The target is a peptidase A2 domain-containing protein from a cyanobacterium, and the sequence shown may be only one domain of it. Peptidase A2 domains belong to the aspartic protease family that includes the retroviral proteases.

Target sequence: MSAKKIYRLQRHGDLLWLRIAVGRRGENPFFLRLLVDTGSSYTVLPARILKRIGCNLDVPIKTTTIVAAGGAIRVPIVAVPWLNCLGIEKENFPVVALNLPETALVNGLLGMDFLKESQAIIDVVKAEILVTKNN

The binder is a 65-residue minibinder, built from three helices joined by short loops.

Starting binder: DEDEDELKELLRQFLAQAKQLSDRAAIRELIIRFAAILWNQLPDLDEEDLFKIIQAFDKRFLGPQ

Folding the sequences together gives this model.
């Protein structure tokens, strides 16, 4: 039986942000701010943080191509040991490792991979997101 | 206010769960999970606040060991 819950999103201009935690089990997590981004196929987390929580970016699960302002770039996909987003915990969740510019005001992007898996419904007027928790 | 009531209920649920545990690793995992919930649901808390909360609960439930 799955449960549905609504979470408040943070506004910055017209953009919607949310807050997540990532880390290794038993250790203090890193607390991150992500842009809710239906235009990204992948969730994107800072490479510098992923290294600190034990991801080996030189031996990724795979690489993929993303389209950035300067064209297509190859980026590594690594497994995040532990992630909590919108009350949903994931182990070994695959993410793109990429540092955003400091001027981006967010640490990363919450992409369609997580949004689809959580059956997310985004209310842009109310700045809310409804997710389904399995179990 | 609404956010204070939400925090009270989250804290109540956390404390009830913590009382049921004696395993140190399980207690630490619960503390971290609680901090992640607060981070997500209470936007007025910053990272420093969360680490202070983690530290306080580590001391209360795990002690210096």
């Amino acid at each position: 039986m799955s449960a549905k819950k609504i979470y408040r999103l943070q506004r910055h201009g017209d953009l919607l942000w949310l807050r997540i935690a990532v880390g290794r089990r038993g250790e203090n997590p890193f607390f991150l701010r992500l842009l809710v981004d239906t235009g990204s196929s992948y969730t994107v987390l800072p490479a510098r943080i992923l290294k600190r929580i034990g991801c080996n970016l030189d031996v990724p699960i795979k690489t993929t191509t993303i389209v950035a302002a300067g064209g297509a770039i190859r980026v590594p996909i690594v497994a995040v040991p532990w992630l909590n987003c919108l009350g949903i915990e994931k182990e070994n969740f695959p993410v793109v490792a990429l540092n955003l510019p400091e001027t981006a005001l967010v640490n990363g992007l919450l992409g369609m991979d997580f949004l689809k898996e959580s059956q997310a419904i985004i209310d842009v007027v109310k700045a809310e997101i409804l997710v389904t928790k399995n179990n | 206010d609404e956010d204070e009531d939400e925090l009270k209920e989250l804290l109540r649920q956390f404390l009830a769960q913590a009382k049921q545990l004696s395993d140190r690793a399980a207690i630490r995992e619960l503390i971290i999970r609680f901090a992640a919930i607060l981070w997500n649901q209470l936007p007025d808390l910053d990272e420093e606040d969360l680490f202070k909360i983690i530290q306080a609960f580590d001391k209360r439930f795990l002690g210096p060991q």

The site on the target is a patch of strands flanked by loops. Its strands offer nonpolar and aromatic surface, including target Tyr7, Ile20, Phe31, Leu32 and Trp82, interspersed with the positive charges of target Lys5, Arg8, Arg19 and Arg33. The loops add target Arg25, Gly26, Glu27, Asn28 and Pro29 on one side, and target Leu86 and Gly87 on another. In the starting model, helix 2 of the binder supplies most of the contacts, with binder Trp39 near the center, while helix 3 covers target Phe31.

Each mutant below is made from the incumbent, the best design so far. If a mutant does better, it becomes the incumbent and its edits are carried forward; otherwise they are dropped. Everything here is computed, not measured: the structures are models, and each verdict comes from a structure prediction model's score for the interface, not from a binding experiment.

## Mutant 1: Asn40 to Val

Binder position 40 sits on helix 2, facing the strands. Changing Asn40 to Val outperforms the starting design in silico and gives a new incumbent. The old Asn lies against target Tyr7 alone, whereas Val touches target Tyr7, Asn84 and Leu86. A likely reason is polarity: a nonpolar side chain suits the Tyr and Leu surfaces better than an amide does. Some neighboring contacts shift too, with losses as well as gains.

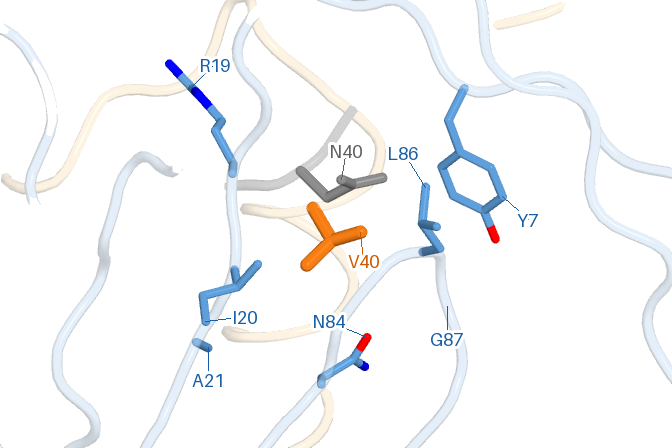
Asn40 to Val on the binder, with the old side chain in gray, the new one in orange, and target residues including Tyr7, Asn84 and Leu86 in blue. Only one of the repeated predictions is pictured each time, with dashes for its possible hydrogen bonds; the discussion ignores those that don't recur across predictions.

## Mutant 2: Glu29 to Gln, Trp39 to Phe, Gln41 to Phe

All three edits fall on helix 2, and together they are predicted to be strongly deleterious. The incumbent stays. Before the edits, binder Glu29 meets target Arg25 and Gly26, Gln41 lies along target Lys5 and Tyr7, and Trp39 covers target Arg19, Ile20, Phe31 and Arg33 while its side chain hydrogen-bonds to the backbone of target Ile20 and Leu32. The mutant's complex is not modelled reliably, so no new contacts can be read. Phe cannot make Trp's side-chain hydrogen bonds, which may contribute, but the three edits are not separated.

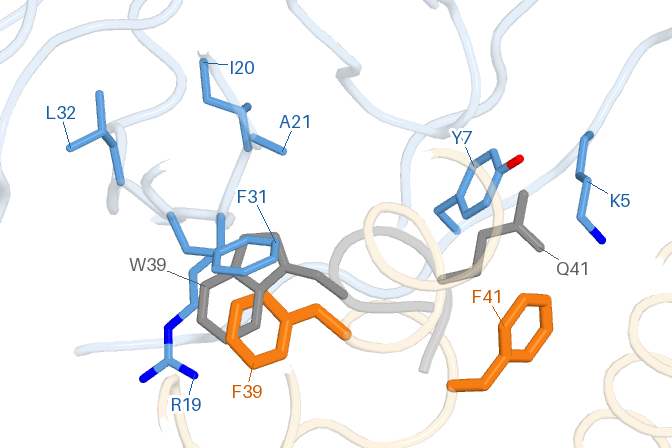
Trp39 to Phe and Gln41 to Phe on the binder, near target Lys5, Tyr7, Ile20, Phe31 and Leu32.

## Mutant 3: Glu29 to Ile, Phe51 to Arg

This pair joins a helix 2 edit to a helix 3 edit, and it is expected to be a much weaker binder than the incumbent, which is kept. In the incumbent, binder Glu29 rests on target Arg25 and hydrogen-bonds to the backbone of target Gly26, while binder Phe51 covers target Phe31. Again the model gives no dependable placement. Ile has neither the charge to attract target Arg25 nor a group to hydrogen-bond with, a plausible part of the loss, though the share belonging to position 51 is unknown.

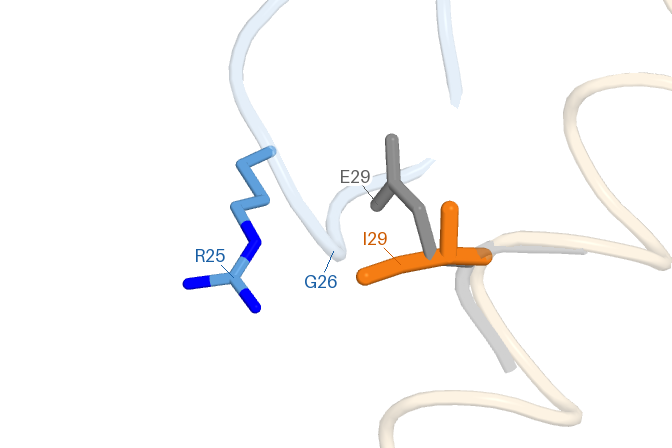
Glu29 to Ile on the binder, beside target Arg25 and Gly26.

## Mutant 4: Arg33 to Met, Val40 to Gln, Glu47 to Met

Here two charged residues become Met and the Val at position 40 becomes Gln. The mutant underperforms the incumbent in silico by a wide margin and is set aside. Binder Arg33 had paired with target Glu89, despite having the like-charged target Arg25 nearby, and binder Glu47 had paired with target Arg33. Met is uncharged and can replace neither salt bridge, which may explain some of the drop. Gln also brings polarity back to position 40. With no trustworthy pose, the effects cannot be divided.

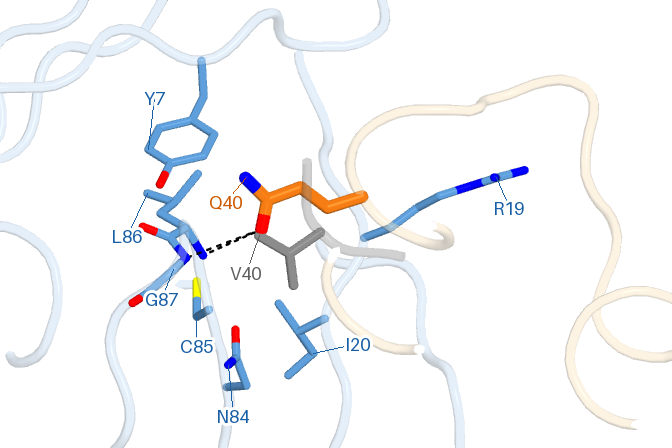
Val40 to Gln on the binder, near target Tyr7, Ile20, Asn84 and Leu86.

## Mutant 5: Arg28 to Lys, Leu45 to Val, Leu50 to Arg

These edits touch helix 2, a loop and helix 3. Their combination is predicted to bind far worse, so the incumbent holds. Binder Arg28 hydrogen-bonds to target Asn28, Leu45 uses its backbone to hydrogen-bond with target Arg19, and Leu50 sits against target Phe31. The mutant's own contacts cannot be read with confidence. Putting a positive charge where Leu met an aromatic ring is the most drastic change in chemistry, and may matter most, but nothing here isolates it.

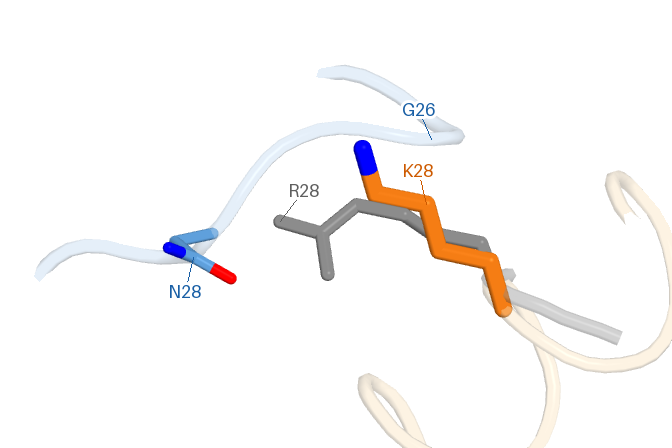
Arg28 to Lys on the binder, beside target Gly26 and Asn28.

## Mutant 6: Pro43 to Leu

Position 43 lies in the loop after helix 2. Swapping Pro43 for Leu is predicted to be beneficial, and the mutant becomes the incumbent. Pro43 touches target Arg8 and hydrogen-bonds through its backbone to target Arg19. Leu keeps both interactions and extends over target Gln10 and Arg19 as well. The larger nonpolar side chain probably helps by covering more of the target, even though binder Val40 loses its contact with target Asn84.

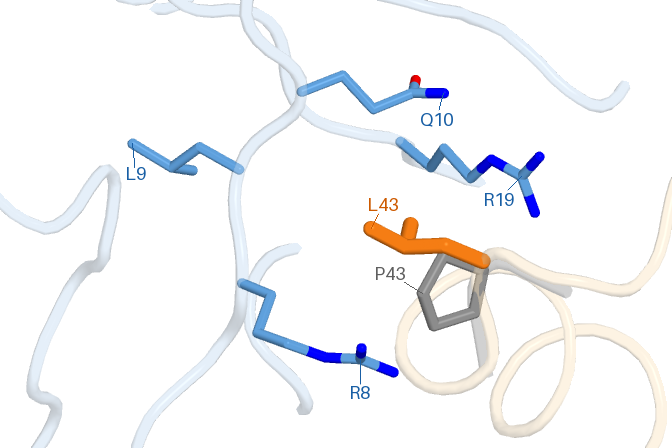
Pro43 to Leu on the binder, near target Arg8, Gln10 and Arg19.

## Mutant 7: Arg28 to Lys, Glu29 to Asp

Both edits preserve charge, and the pair is predicted to be neutral; the incumbent remains. Lys28 still hydrogen-bonds to target Asn28, as Arg28 did. Asp29 forms a salt bridge with target Arg25 but no longer reaches the backbone of target Gly26, a bond Glu29 had made. Keeping the same charges at both positions may be why little changes overall.

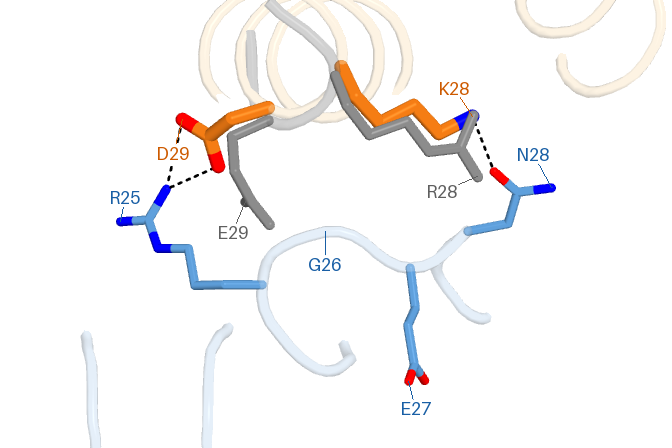
Arg28 to Lys and Glu29 to Asp on the binder, near target Arg25, Gly26 and Asn28.

## Mutant 8: Glu6 to Asn, Val40 to Ala, Ile54 to Leu

One edit falls on each helix. The trio is expected to be a far weaker binder, and the incumbent stands. Glu6 had a salt bridge with target Lys5; Asn6, being uncharged, holds no lasting contact. Ala40 still meets target Tyr7, but with a smaller side chain. Leu54 actually gains, settling on target Asn28, Pro29 and Phe31 where Ile54 made only marginal contact. The lost charge and reduced bulk could outweigh that gain, though the edits cannot be ranked against one another.

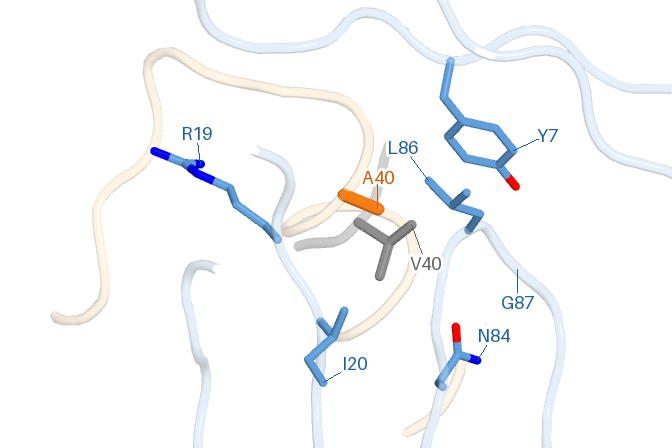
Val40 to Ala on the binder, near target Tyr7, Ile20, Asn84 and Leu86.

## Mutant 9: Ala35 to Lys, Val40 to Tyr

Both edits enlarge helix 2 side chains, and the mutant is predicted to bind much worse than the incumbent, which is retained. Yet the new residues gain contacts. Lys35 hydrogen-bonds to target Asn28, and Tyr40 spreads over target Tyr7, Arg19, Leu86 and Gly87, with a side-chain hydrogen bond to the backbone of Gly87. Elsewhere, binder Glu6 loses target Lys5, Glu29 loses the Gly26 backbone and Ala36 loses target Trp82. The added size may disturb these neighbors, but the contacts alone do not account for so large a drop.

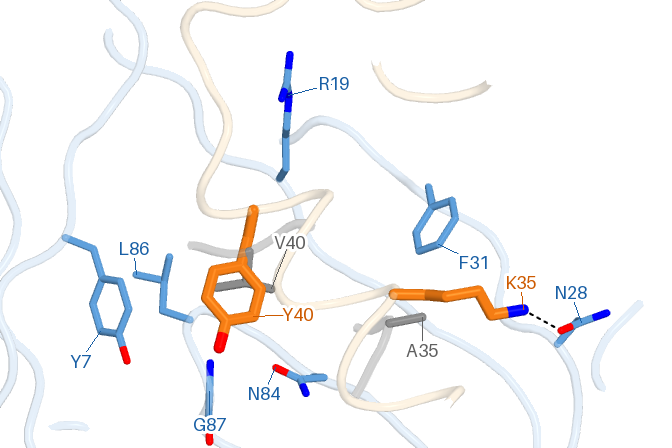
Ala35 to Lys and Val40 to Tyr on the binder, near target Tyr7, Arg19, Asn28, Leu86 and Gly87.

## Mutant 10: Ala36 to Asp, Leu42 to Phe

Position 36 is on helix 2 and position 42 is in the loop that follows. The double mutant underperforms in silico, plainly though not drastically, and the incumbent is unchanged. Ala36 sits against target Trp82; Asp36 touches target Ala21, Pro29 and Trp82. Phe42 loses the backbone hydrogen bond that Leu42 made to target Arg19. A negative charge among nonpolar target residues is a poor match and may be part of the cost, as may the missing bond.

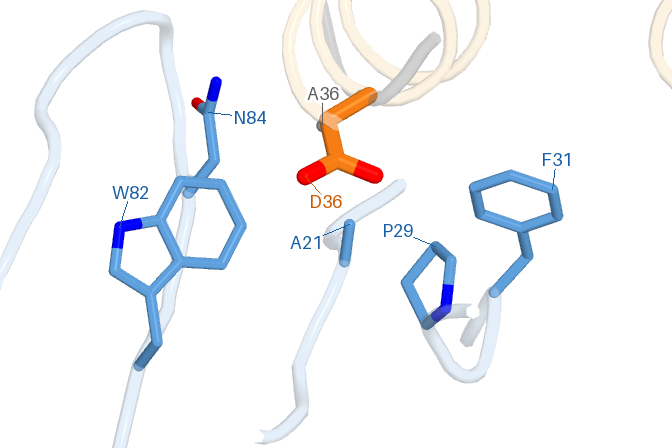
Ala36 to Asp on the binder, near target Ala21, Pro29 and Trp82.

## Mutant 11: Ile32 to Tyr

Binder position 32 faces the target loop on helix 2. Replacing Ile32 with Tyr makes no real difference to predicted binding, so the incumbent stays. Both side chains cover target Gly26, Glu27 and Pro29. Tyr gives up target Trp82 and picks up target Asn28, an exchange that looks roughly even.

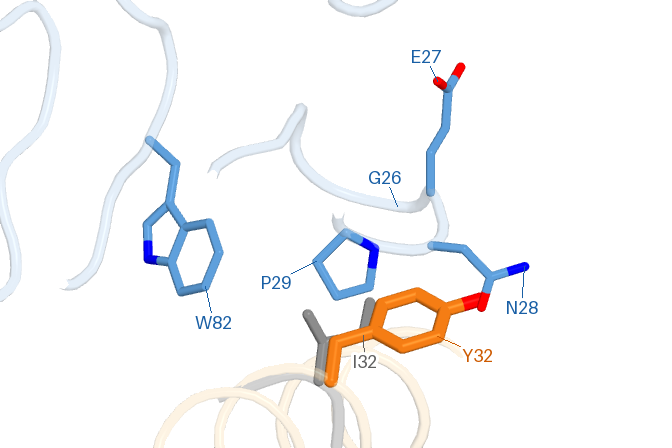
Ile32 to Tyr on the binder, near target Gly26, Glu27, Asn28, Pro29 and Trp82.

## Mutant 12: Leu43 to Phe

This edit returns to the loop position that now carries Leu. Phe43 is predicted to be neutral, and Leu43 is kept. The backbone hydrogen bond to target Arg19 survives, but the side chain no longer lies against target Arg8, Gln10 and Arg19. Binder Trp39 and Leu42 also lose backbone bonds to target Arg19, while Val40 regains target Asn84 and Leu86. The gains may offset the losses, although the contacts do not settle it.

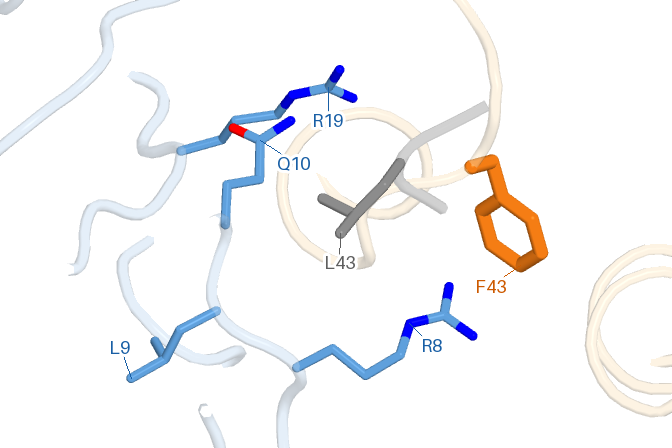
Leu43 to Phe on the binder, near target Arg8, Gln10 and Arg19.

## Mutant 13: Glu47 to Lys

A charge reversal on helix 3 leaves predicted binding about level, and the incumbent continues. Glu47 touches target Phe31 and pairs with target Arg33. Lys47 gives up that salt bridge and places like charge near target Arg33, but it still covers target Phe31 and its side chain hydrogen-bonds to the backbone there. That new bond may compensate for the unfavorable charge.

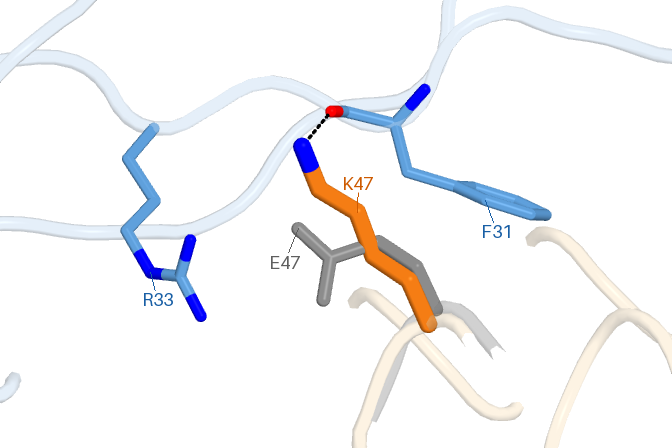
Glu47 to Lys on the binder, near target Phe31 and Arg33.

## Mutant 14: Ile27 to Met, Ile32 to Tyr, Phe51 to Arg

Two helix 2 edits join one on helix 3. The triple mutant is expected to be a stronger binder and becomes the incumbent. Tyr32 makes the same exchange as in the single mutant, gaining target Asn28 and losing target Trp82. Position 27 has no lasting target contact before or after. Phe51 had covered target Asn28 and Phe31, whereas Arg51 holds on to neither, and binder Glu47 loses its salt bridge with target Arg33. Val40 does gain target Ile20 and Asn84, but the contacts do not really explain the improvement. Tyr32 alone was neutral, so the benefit depends on another edit or on the combination.

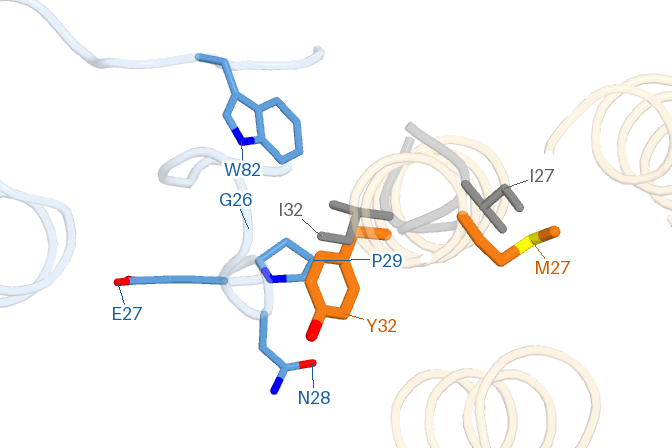
Ile27 to Met and Ile32 to Tyr on the binder, near target Gly26, Glu27, Asn28, Pro29 and Trp82.

## Mutant 15: Asp3 to Gln, Leu50 to Val

One edit is on helix 1, the other on helix 3. Together they outperform the incumbent in silico and are carried forward. Gln3 gives up the salt bridge Asp3 made with target Arg8 but stays in contact with that residue, while binder Glu2 now pairs with it. Val50, smaller but still nonpolar, remains against target Phe31. Binder Arg51 also gains a hydrogen bond to target Asn28. Glu2 taking over the charge pairing may explain why losing Asp3 is tolerated; which edit brings the gain is unresolved.

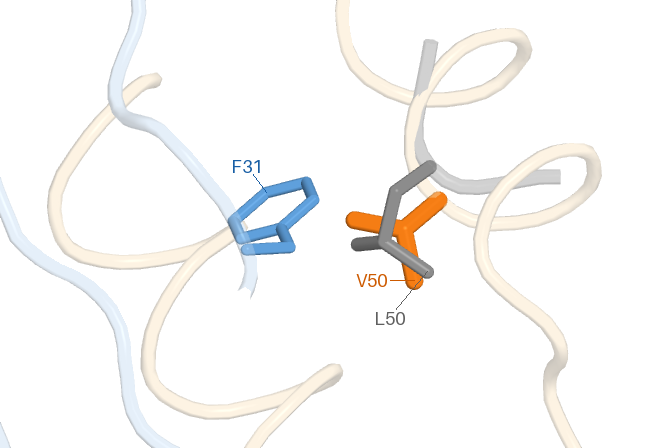
Leu50 to Val on the binder, beside target Phe31.

## Mutant 16: Pro64 to Glu

Position 64 lies in the tail after helix 3. Changing Pro64 to Glu is predicted to be neutral, and the incumbent is not replaced. Neither residue has a lasting contact with the target, which fits the lack of effect.

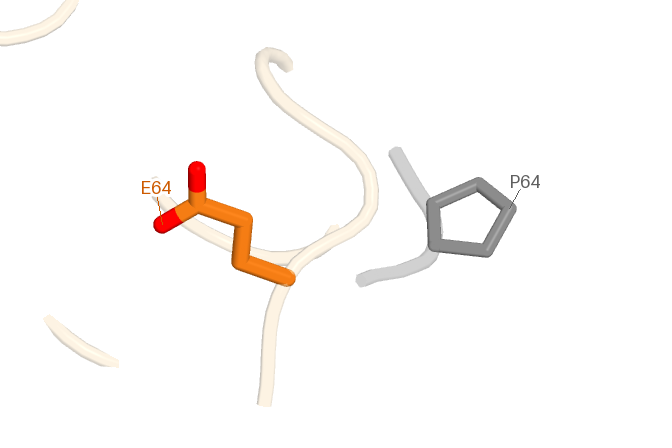
Pro64 to Glu on the binder, with the old binder laid onto the new pose and no target residue close enough to be drawn.

## The best design and what this target wants

The best design overall is mutant 15, which is predicted to bind far better than the starting design. It carries Gln3, Met27, Tyr32, Val40, Leu43, Val50 and Arg51.

Final binder: DEQEDELKELLRQFLAQAKQLSDRAAMRELIYRFAAILWVQLLDLDEEDVRKIIQAFDKRFLGPQ

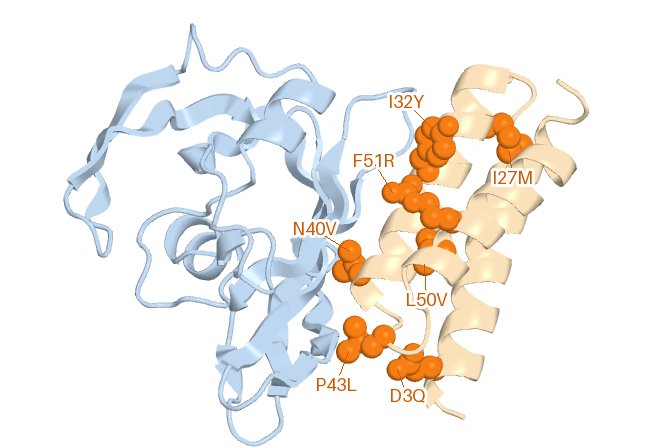
The whole final complex, with the target in pale blue, the binder in pale orange, and the side chains that differ from the start as orange spheres.

The predictions favor a helix 2 that matches the strands' mixed character. Position 40 wants a mid-sized nonpolar side chain: Val beat Asn on its own, while Gln, Ala and Tyr appeared only in combinations that fell far behind. Trp39 is worth keeping for its broad coverage and its hydrogen bonds, though its one replacement was tested alongside other edits. Position 36 seems best left small and uncharged, with the same caveat.

Toward the loop, position 29 favors a negative charge facing target Arg25. Glu and Asp both serve, while Gln and Ile appeared only in sets that failed badly. Position 28 accepts Arg or Lys when position 29 stays acidic, and position 32 accepts Ile or Tyr. Arg33, opposite target Glu89, is best retained.

In the loop after helix 2, Leu43 improves on Pro, and Phe does about as well as Leu. The neighboring backbone bonds to target Arg19 deserve protection. On helix 3, position 50 should stay nonpolar against target Phe31, since Leu and Val both work and Arg appeared only in a failed set. Position 47 tolerates Glu or Lys. Arg51 fits the final design, although it also appeared in a failed pair with Ile29. On helix 1, acidic residues near target Lys5 and Arg8 look useful.

Above all, the predictions caution against stripping charges that face opposite charges, and against judging an edit by contact count alone: Tyr40 gained contacts in a mutant that lost badly.